# Mutating a minibinder against a Bacteroidales RyR domain-containing protein

Target sequence: MKNIDLSKLMLPLELEELKELMAEEVHDTWAASRISEGWRYGTERNDQFKTHPCLVSYNELPEYEKEYDRRTALNTLRLIMDCGFEIKKIR

Starting binder sequence: GLSAISLAEFAEGSPLFARFRNAVVRLEEEGLSHAEIADAIAKIFEEESREEKVRNIRVLIDVLISMDLRHLAGEILEKIIERSQQ

Predicted structure:
Amino acid sequence: MKNIDLSKLMLPLELEELKELMAEEVHDTWAASRISEGWRYGTERNDQFKTHPCLVSYNELPEYEKEYDRRTALNTLRLIMDCGFEIKKIR
Amino acid sequence: GLSAISLAEFAEGSPLFARFRNAVVRLEEEGLSHAEIADAIAKIFEEESREEKVRNIRVLIDVLISMDLRHLAGEILEKIIERSQQ
Repeated sequence: MKNIDLSKLMLPLELEELKELMAEEVHDTWAASRISEGWRYGTERNDQFKTHPCLVSYNELPEYEKEYDRRTALNTLRLIMDCGFEIKKIR
Repeated sequence: GLSAISLAEFAEGSPLFARFRNAVVRLEEEGLSHAEIADAIAKIFEEESREEKVRNIRVLIDVLISMDLRHLAGEILEKIIERSQQ
């Protein structure tokens, strides 16, 4: 049984799908920016040769890497709501 | 809130980007742990209004991603939220 993510701090259920979409978008945007600058996949990060092990699709990331992106997405949503905004899924 | 103008205009070359980058670099050079760095950065946000926090967090995330420290972004956001709730 895998460890339960402690970041399960009260995000409304309907926003769990949004959290995952945001996590994927955070990764994809970073990866696209790196690729446009000449970076490519490599088993280790190497700034001289511009290789990075996370330059793979979001679905190919290890779960622990995805959890970093998910934590960022979760806390971004929480900060927005803490600032007095409301987020609703319309469709 | 998140106005399209404020967030859409943000870029790596902004003075705020450089300020955050330099702060992170200095804290790493001082040998602080990731938890200590996250707490120090969250303290910077404590003095900001709610609107400034929203505007500036995009900068912070971009800085952290550019430094290959995106794993800290969620922890910092969590500490900002914790501090805002007293």

The target was a RyR domain-containing protein from Bacteroidales, possibly a single domain of it. The site was mostly helical, taking in target Trp30 and Arg34, the stretch from Glu65 to Cys83, and Arg45 in a loop. The 86-residue binder faced it with helices 4 and 5 and the loop between them. All structures and binding outcomes here were computed rather than measured.

## Step 1: L2F and A73Y

L2F with A73Y was computed to weaken binding. Binder Leu2 had no steady contact, while Ala73 in helix 5 lay against target Thr72. The mutant could not be placed reliably. Tyrosine may have crowded Thr72, but the two mutations were not separated.

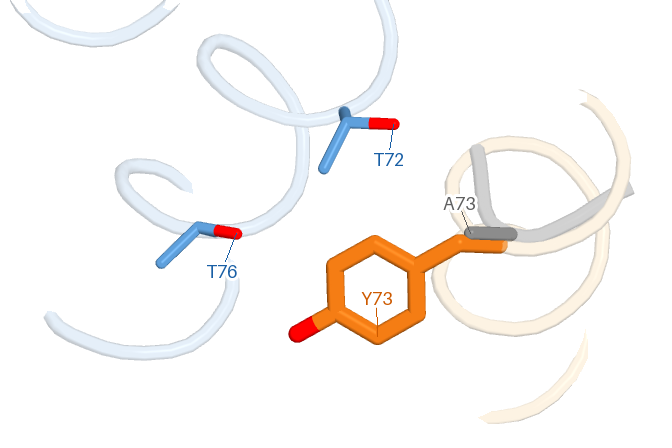
A73Y beside target Thr72 and Thr76, with the old side chain gray, the new one orange and target residues blue. Here and below, any dashes link polar atoms that lie close in one sampled model; some don't hold up in repeat predictions, and the text doesn't count them.

## Step 2: A73F and I80V

A73F with I80V yielded a binder predicted to grip less firmly than the starting design. Binder Ile80 had only grazed target Leu79, so the ring replacing Ala73 against target Thr72 seemed the likelier cause. Again, no dependable complex emerged to check this against.

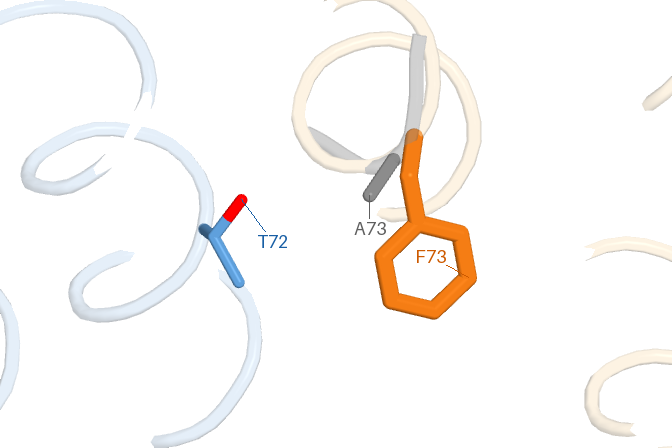
A73F beside target Thr72.

## Step 3: D62E

Scoring D62E suggested essentially unchanged binding. Neither aspartate nor the longer glutamate at this helix 4 position made steady contact with the target, and the starting design stayed.

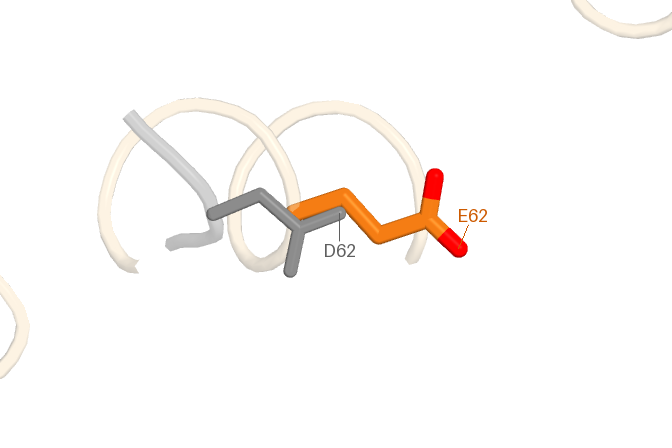
D62E, with no target residue near enough to draw.

## Step 4: G74A and E75R

For G74A with E75R, the computed verdict was detrimental. In binder helix 5, the Gly74 backbone had hydrogen-bonded to target Thr72 and Asn75, and Glu75 had rested against target Arg71. The mutant's placement was uncertain. A methyl group could have obstructed the close backbone approach, or the new arginine could have repelled Arg71.

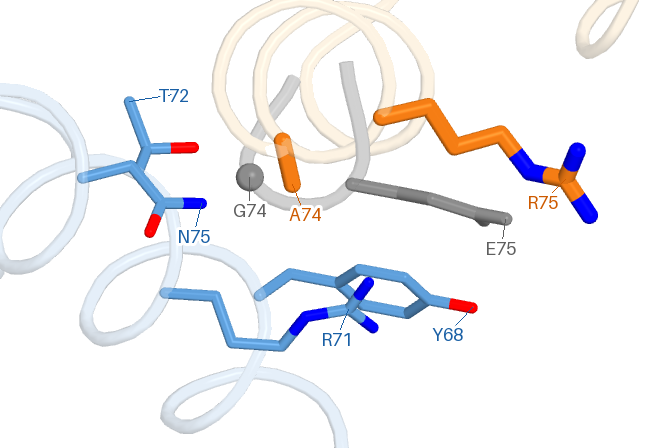
G74A and E75R among target Tyr68, Arg71, Thr72 and Asn75.

## Step 5: I57A

Introducing I57A improved predicted binding, making this the best design so far. Ile57 in binder helix 4 had packed against target Leu79, which alanine only brushed. Meanwhile, binder Ile61 gained contact with target Thr72, and binder Glu75 lost its contact with target Arg71. The smaller side chain may have let the helices settle more comfortably.

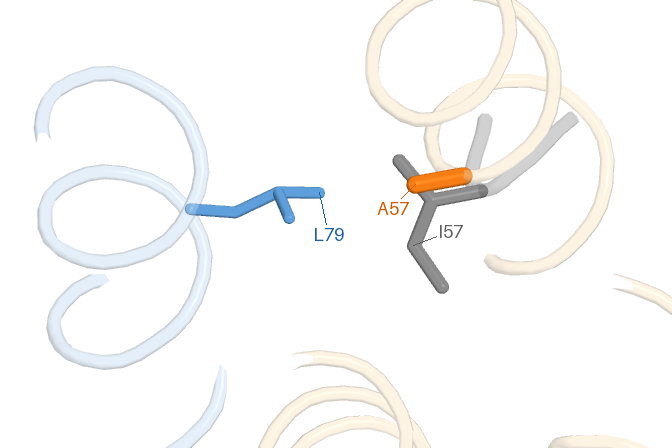
I57A beside target Leu79.

## Step 6: E78S

The E78S variant was predicted to bind worse and was dropped. Glu78 in binder helix 5 had formed salt bridges with target Lys8 and Arg71, whereas serine just grazed target Asn75. As a single mutation, this argued that the position needed glutamate's charge and reach.

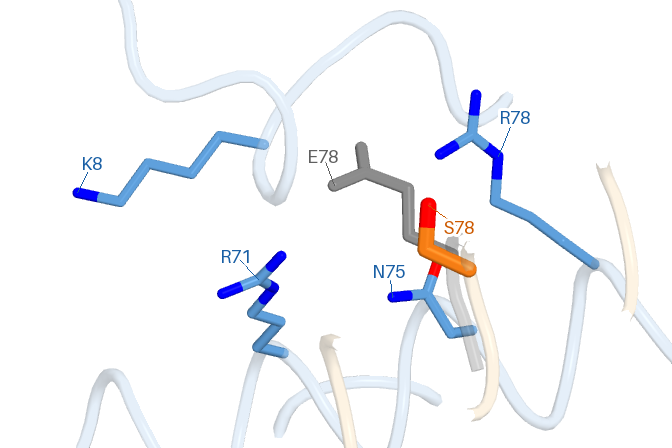
E78S with target Lys8, Arg71, Asn75 and Arg78.

## Step 7: D68P and I81D

D68P with I81D was computed to bind far more weakly. Binder Asp68, in the loop, had hydrogen-bonded to target Trp30 and formed salt bridges with Arg34 and Arg45. Binder Ile81 in helix 5 had lain against target Asn75, Arg78 and Leu79. No reliable complex was found. Proline removed a well-paired charge and aspartate put a charge into a packing position, so either could have been responsible.

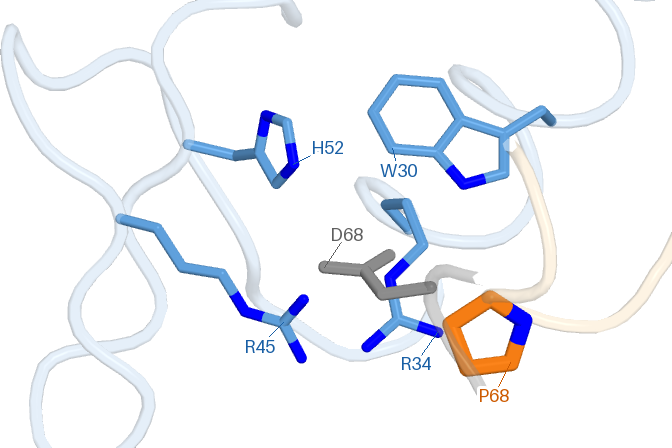
D68P with target Trp30, Arg34, Arg45 and His52.

## Step 8: A4Q

A4Q yielded a binder expected to grip about as firmly as the best design so far. This loop position near the binder's N-terminus had no steady target contact with either side chain, and the mutation was not kept.

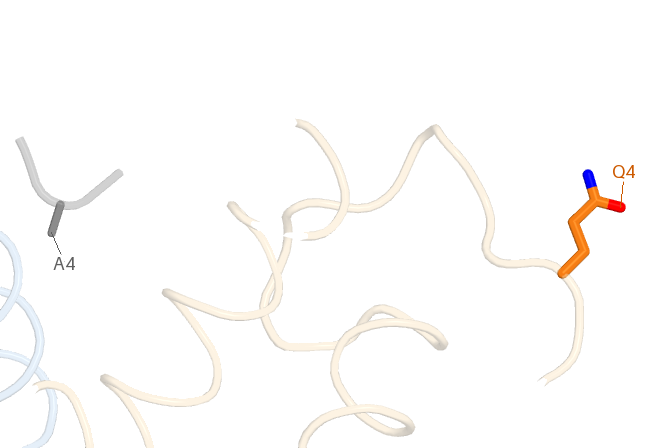
A4Q, with the old binder laid onto the new pose and no target residue near enough to draw.

## Step 9: I61L, R70N and A73K

Scoring I61L, R70N and A73K together suggested much poorer binding. Binder Arg70 in helix 5 had formed salt bridges with target Glu65 and Asp69, while binder Ile61 and Ala73 both met target Thr72. The mutant had no trustworthy placement. Neutral asparagine could not replace those bridges, though the two changes beside Thr72 may also have hurt.

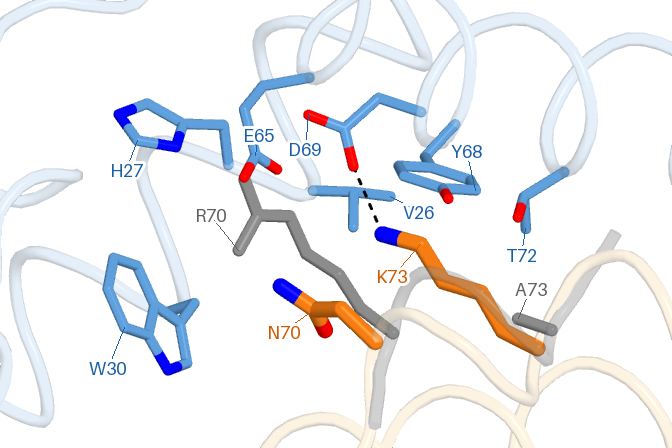
R70N and A73K with nearby target residues including Trp30, Glu65, Asp69 and Thr72.

## Step 10: L2A and R50L

For L2A with R50L, the predicted effect was detrimental. Binder position 2 had no steady contact before or after. In helix 4, Leu50 lay against target Cys83 just as Arg50 had. Binder Glu75 regained target Arg71, but binder Ser84 lost its hydrogen bond to target Asp82. Perhaps arginine suited the neighborhood of that acid better, though the contacts did not settle it.

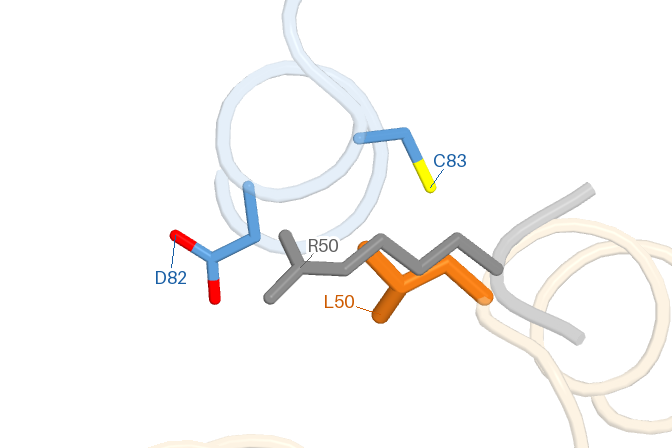
R50L beside target Asp82 and Cys83.

## Step 11: S66R and Q85R

With S66R and Q85R introduced, predicted binding improved, and both were carried forward. Binder Gln85 in helix 5 had hydrogen-bonded to target Asp82. Arginine made this a salt bridge, although it also came near the like charge of target Arg78. In binder helix 4, Ser66 had brushed target Arg34, and Arg66 brushed both Ser33 and Arg34.

Binder Ile65, Asp68 and Arg70 gained packing against target Thr29, Arg34 and Trp30, respectively, while the binder lost Ile61's packing on Thr72 and Ser84's bond to Asp82. The new salt bridge was a plausible source of the gain, but neither mutation was tested alone.

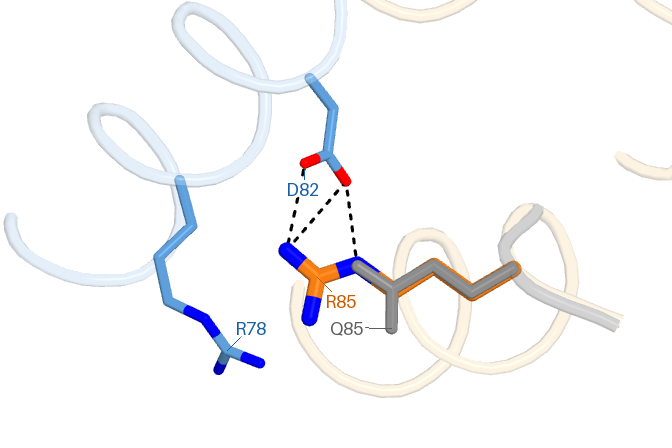
Q85R with target Arg78 and Asp82.

## Step 12: R70E and A73S

The R70E and A73S variant was predicted to bind far worse and was discarded. Binder Arg70 had rested on target Trp30 while bridging Glu65 and Asp69, and binder Ala73 had met target Thr72. No convincing complex formed. Serine added little bulk, so repulsion between the new glutamate and the two target acids seemed the likelier explanation.

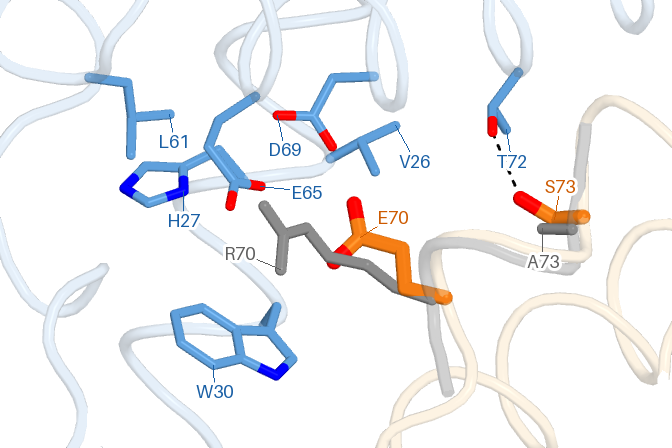
R70E and A73S with nearby target residues including Trp30, Glu65, Asp69 and Thr72.

## Step 13: E30Q and I61V

E30Q with I61V was computed to tighten binding and became the best design so far. Position 30 in binder helix 2 had no steady target contact either way. Binder Ile61 had grazed target Thr76, and valine grazed Thr72 instead. Such light contacts did not explain the gain.

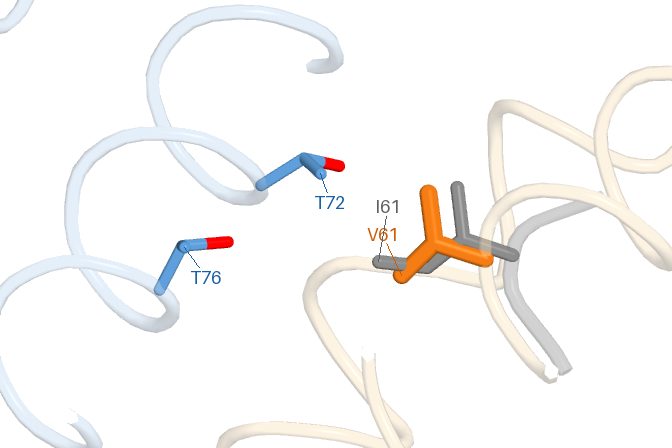
I61V beside target Thr72 and Thr76.

## Step 14: V61F

V61F yielded a binder predicted to grip far less firmly. Binder Val61 had lightly touched target Thr72, but phenylalanine found no steady contact. Binder Arg50 also lost target Cys83, and binder Ile65 lost target Thr29 and Trp30. With losses on both sides of the mutation, the ring had probably displaced helix 4.

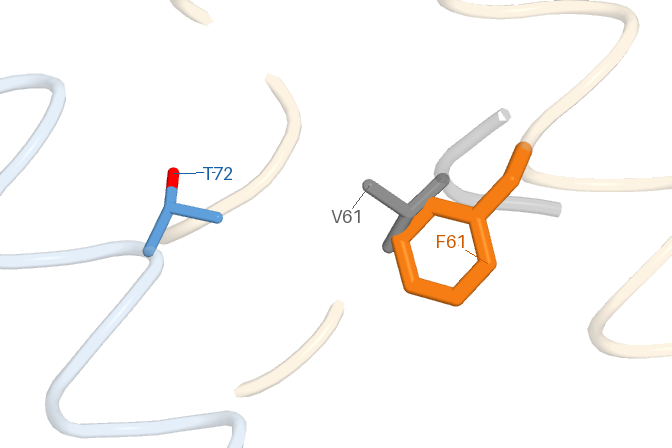
V61F beside target Thr72.

## Step 15: R66F and R70H

Scoring R66F with R70H suggested much poorer binding. Binder Arg66 had only skimmed target Ser33, and phenylalanine skimmed Ser33 and Arg34. Binder His70 kept the packing on target Trp30 but lost both salt bridges to Glu65 and Asp69. Histidine is shorter than arginine and mostly neutral, so this pointed to charge and reach at position 70, without clearing R66F.

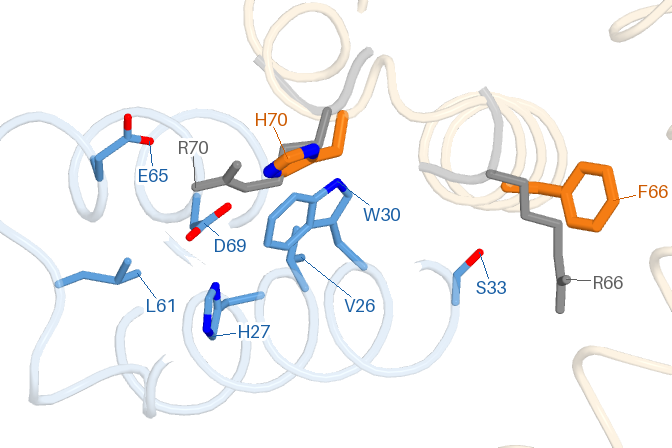
R66F and R70H with nearby target residues including Trp30, Ser33, Glu65 and Asp69.

## Step 16: I65D and L77I

For I65D with L77I, the computed verdict was strongly detrimental. Binder Ile65 had packed against target Thr29 and Trp30, while aspartate kept only Trp30, adding a hydrogen bond to it. Binder Leu77 had met target Thr72 and Asn75, and isoleucine met Asn75 and Leu79.

Binder Asp68 and Arg70 lost their contacts with target Trp30, and binder His71 lost its hydrogen bond to target Glu65. Binder Arg66 gained a salt bridge to target Glu37, but like charges also met, binder Arg66 with target Arg34 and binder Glu12 with Glu37. A carboxylate may have disrupted the packing around Trp30, though L77I could have contributed.

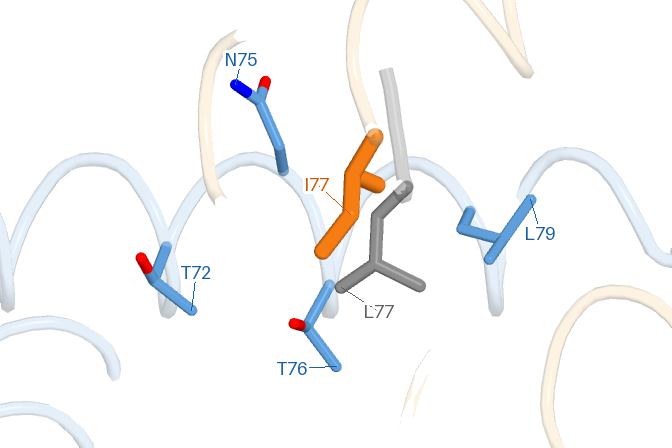
L77I with target Thr72, Asn75, Thr76 and Leu79.

## Step 17: A4S, F10L and E48V

Introducing A4S, F10L and E48V improved predicted binding, and all three were kept. Binder positions 4 and 48 lay in loops and position 10 in helix 1. None touched the target steadily before or after, so the contacts offered no explanation.

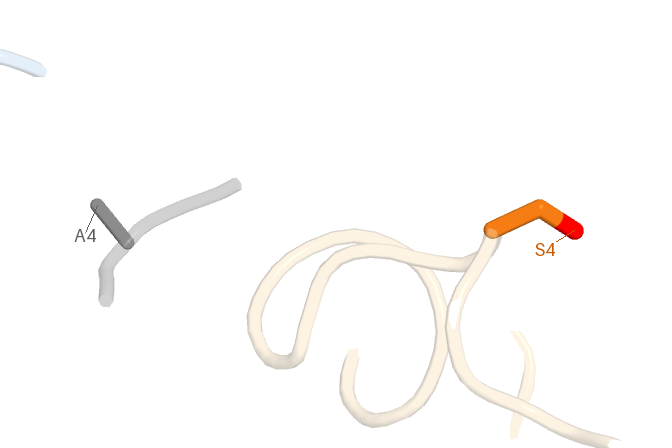
A4S, with the old binder laid onto the new pose and no target residue near enough to draw.

## The resulting design

Best overall sequence: GLSSISLAELAEGSPLFARFRNAVVRLEEQGLSHAEIADAIAKIFEEVSREEKVRNARVLVDVLIRMDLRHLAGEILEKIIERSRQ

This design carried A4S, F10L, E30Q, E48V, I57A, I61V, S66R and Q85R. It was predicted to bind far better than the starting design, with a confidently modelled interface.

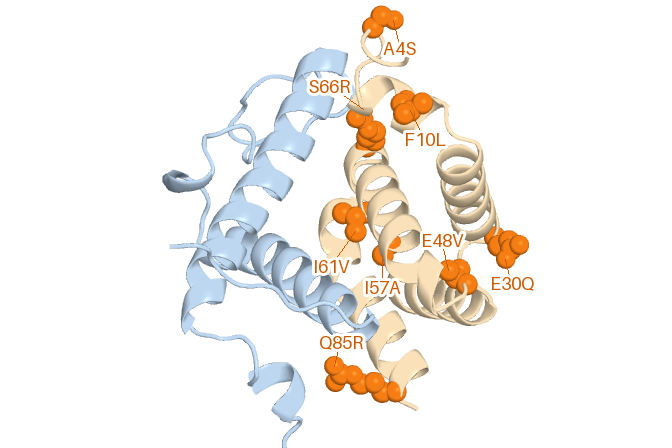
The final complex, with the target pale blue, the binder pale orange and side chains that differ from the start as orange spheres.

## What this target wants from a binder

The predictions favored charges matched to the target's own: binder Arg70 against Glu65 and Asp69, Asp68 against Arg45, Glu78 against Arg71, and Arg85 against Asp82. Only Glu78 was tested alone, but every variant that replaced Arg70 was predicted to bind far worse.

Around those pairs, the models favored aliphatic packing, with binder Ile65 on target Thr29 and Trp30, Leu77 on Thr72, Asn75 and Thr76, and Ile81 on Asn75, Arg78 and Leu79. At the edge, binder Arg50 hydrogen-bonded to the backbone of target Asp82 and joined binder Val54 against target Cys83. Small side chains appeared to suit the middle, with binder Ala73 and Gly74 close against target Thr72, alanine at binder position 57 and valine at 61.

The predictions argued against an aromatic ring at binder position 61 and against trading Glu78 for a short neutral residue. Less directly, since other mutations came along, they also disfavored bulk at binder positions 73 and 74, acids at 65 and 81, and loss of the charge at 68 or 70.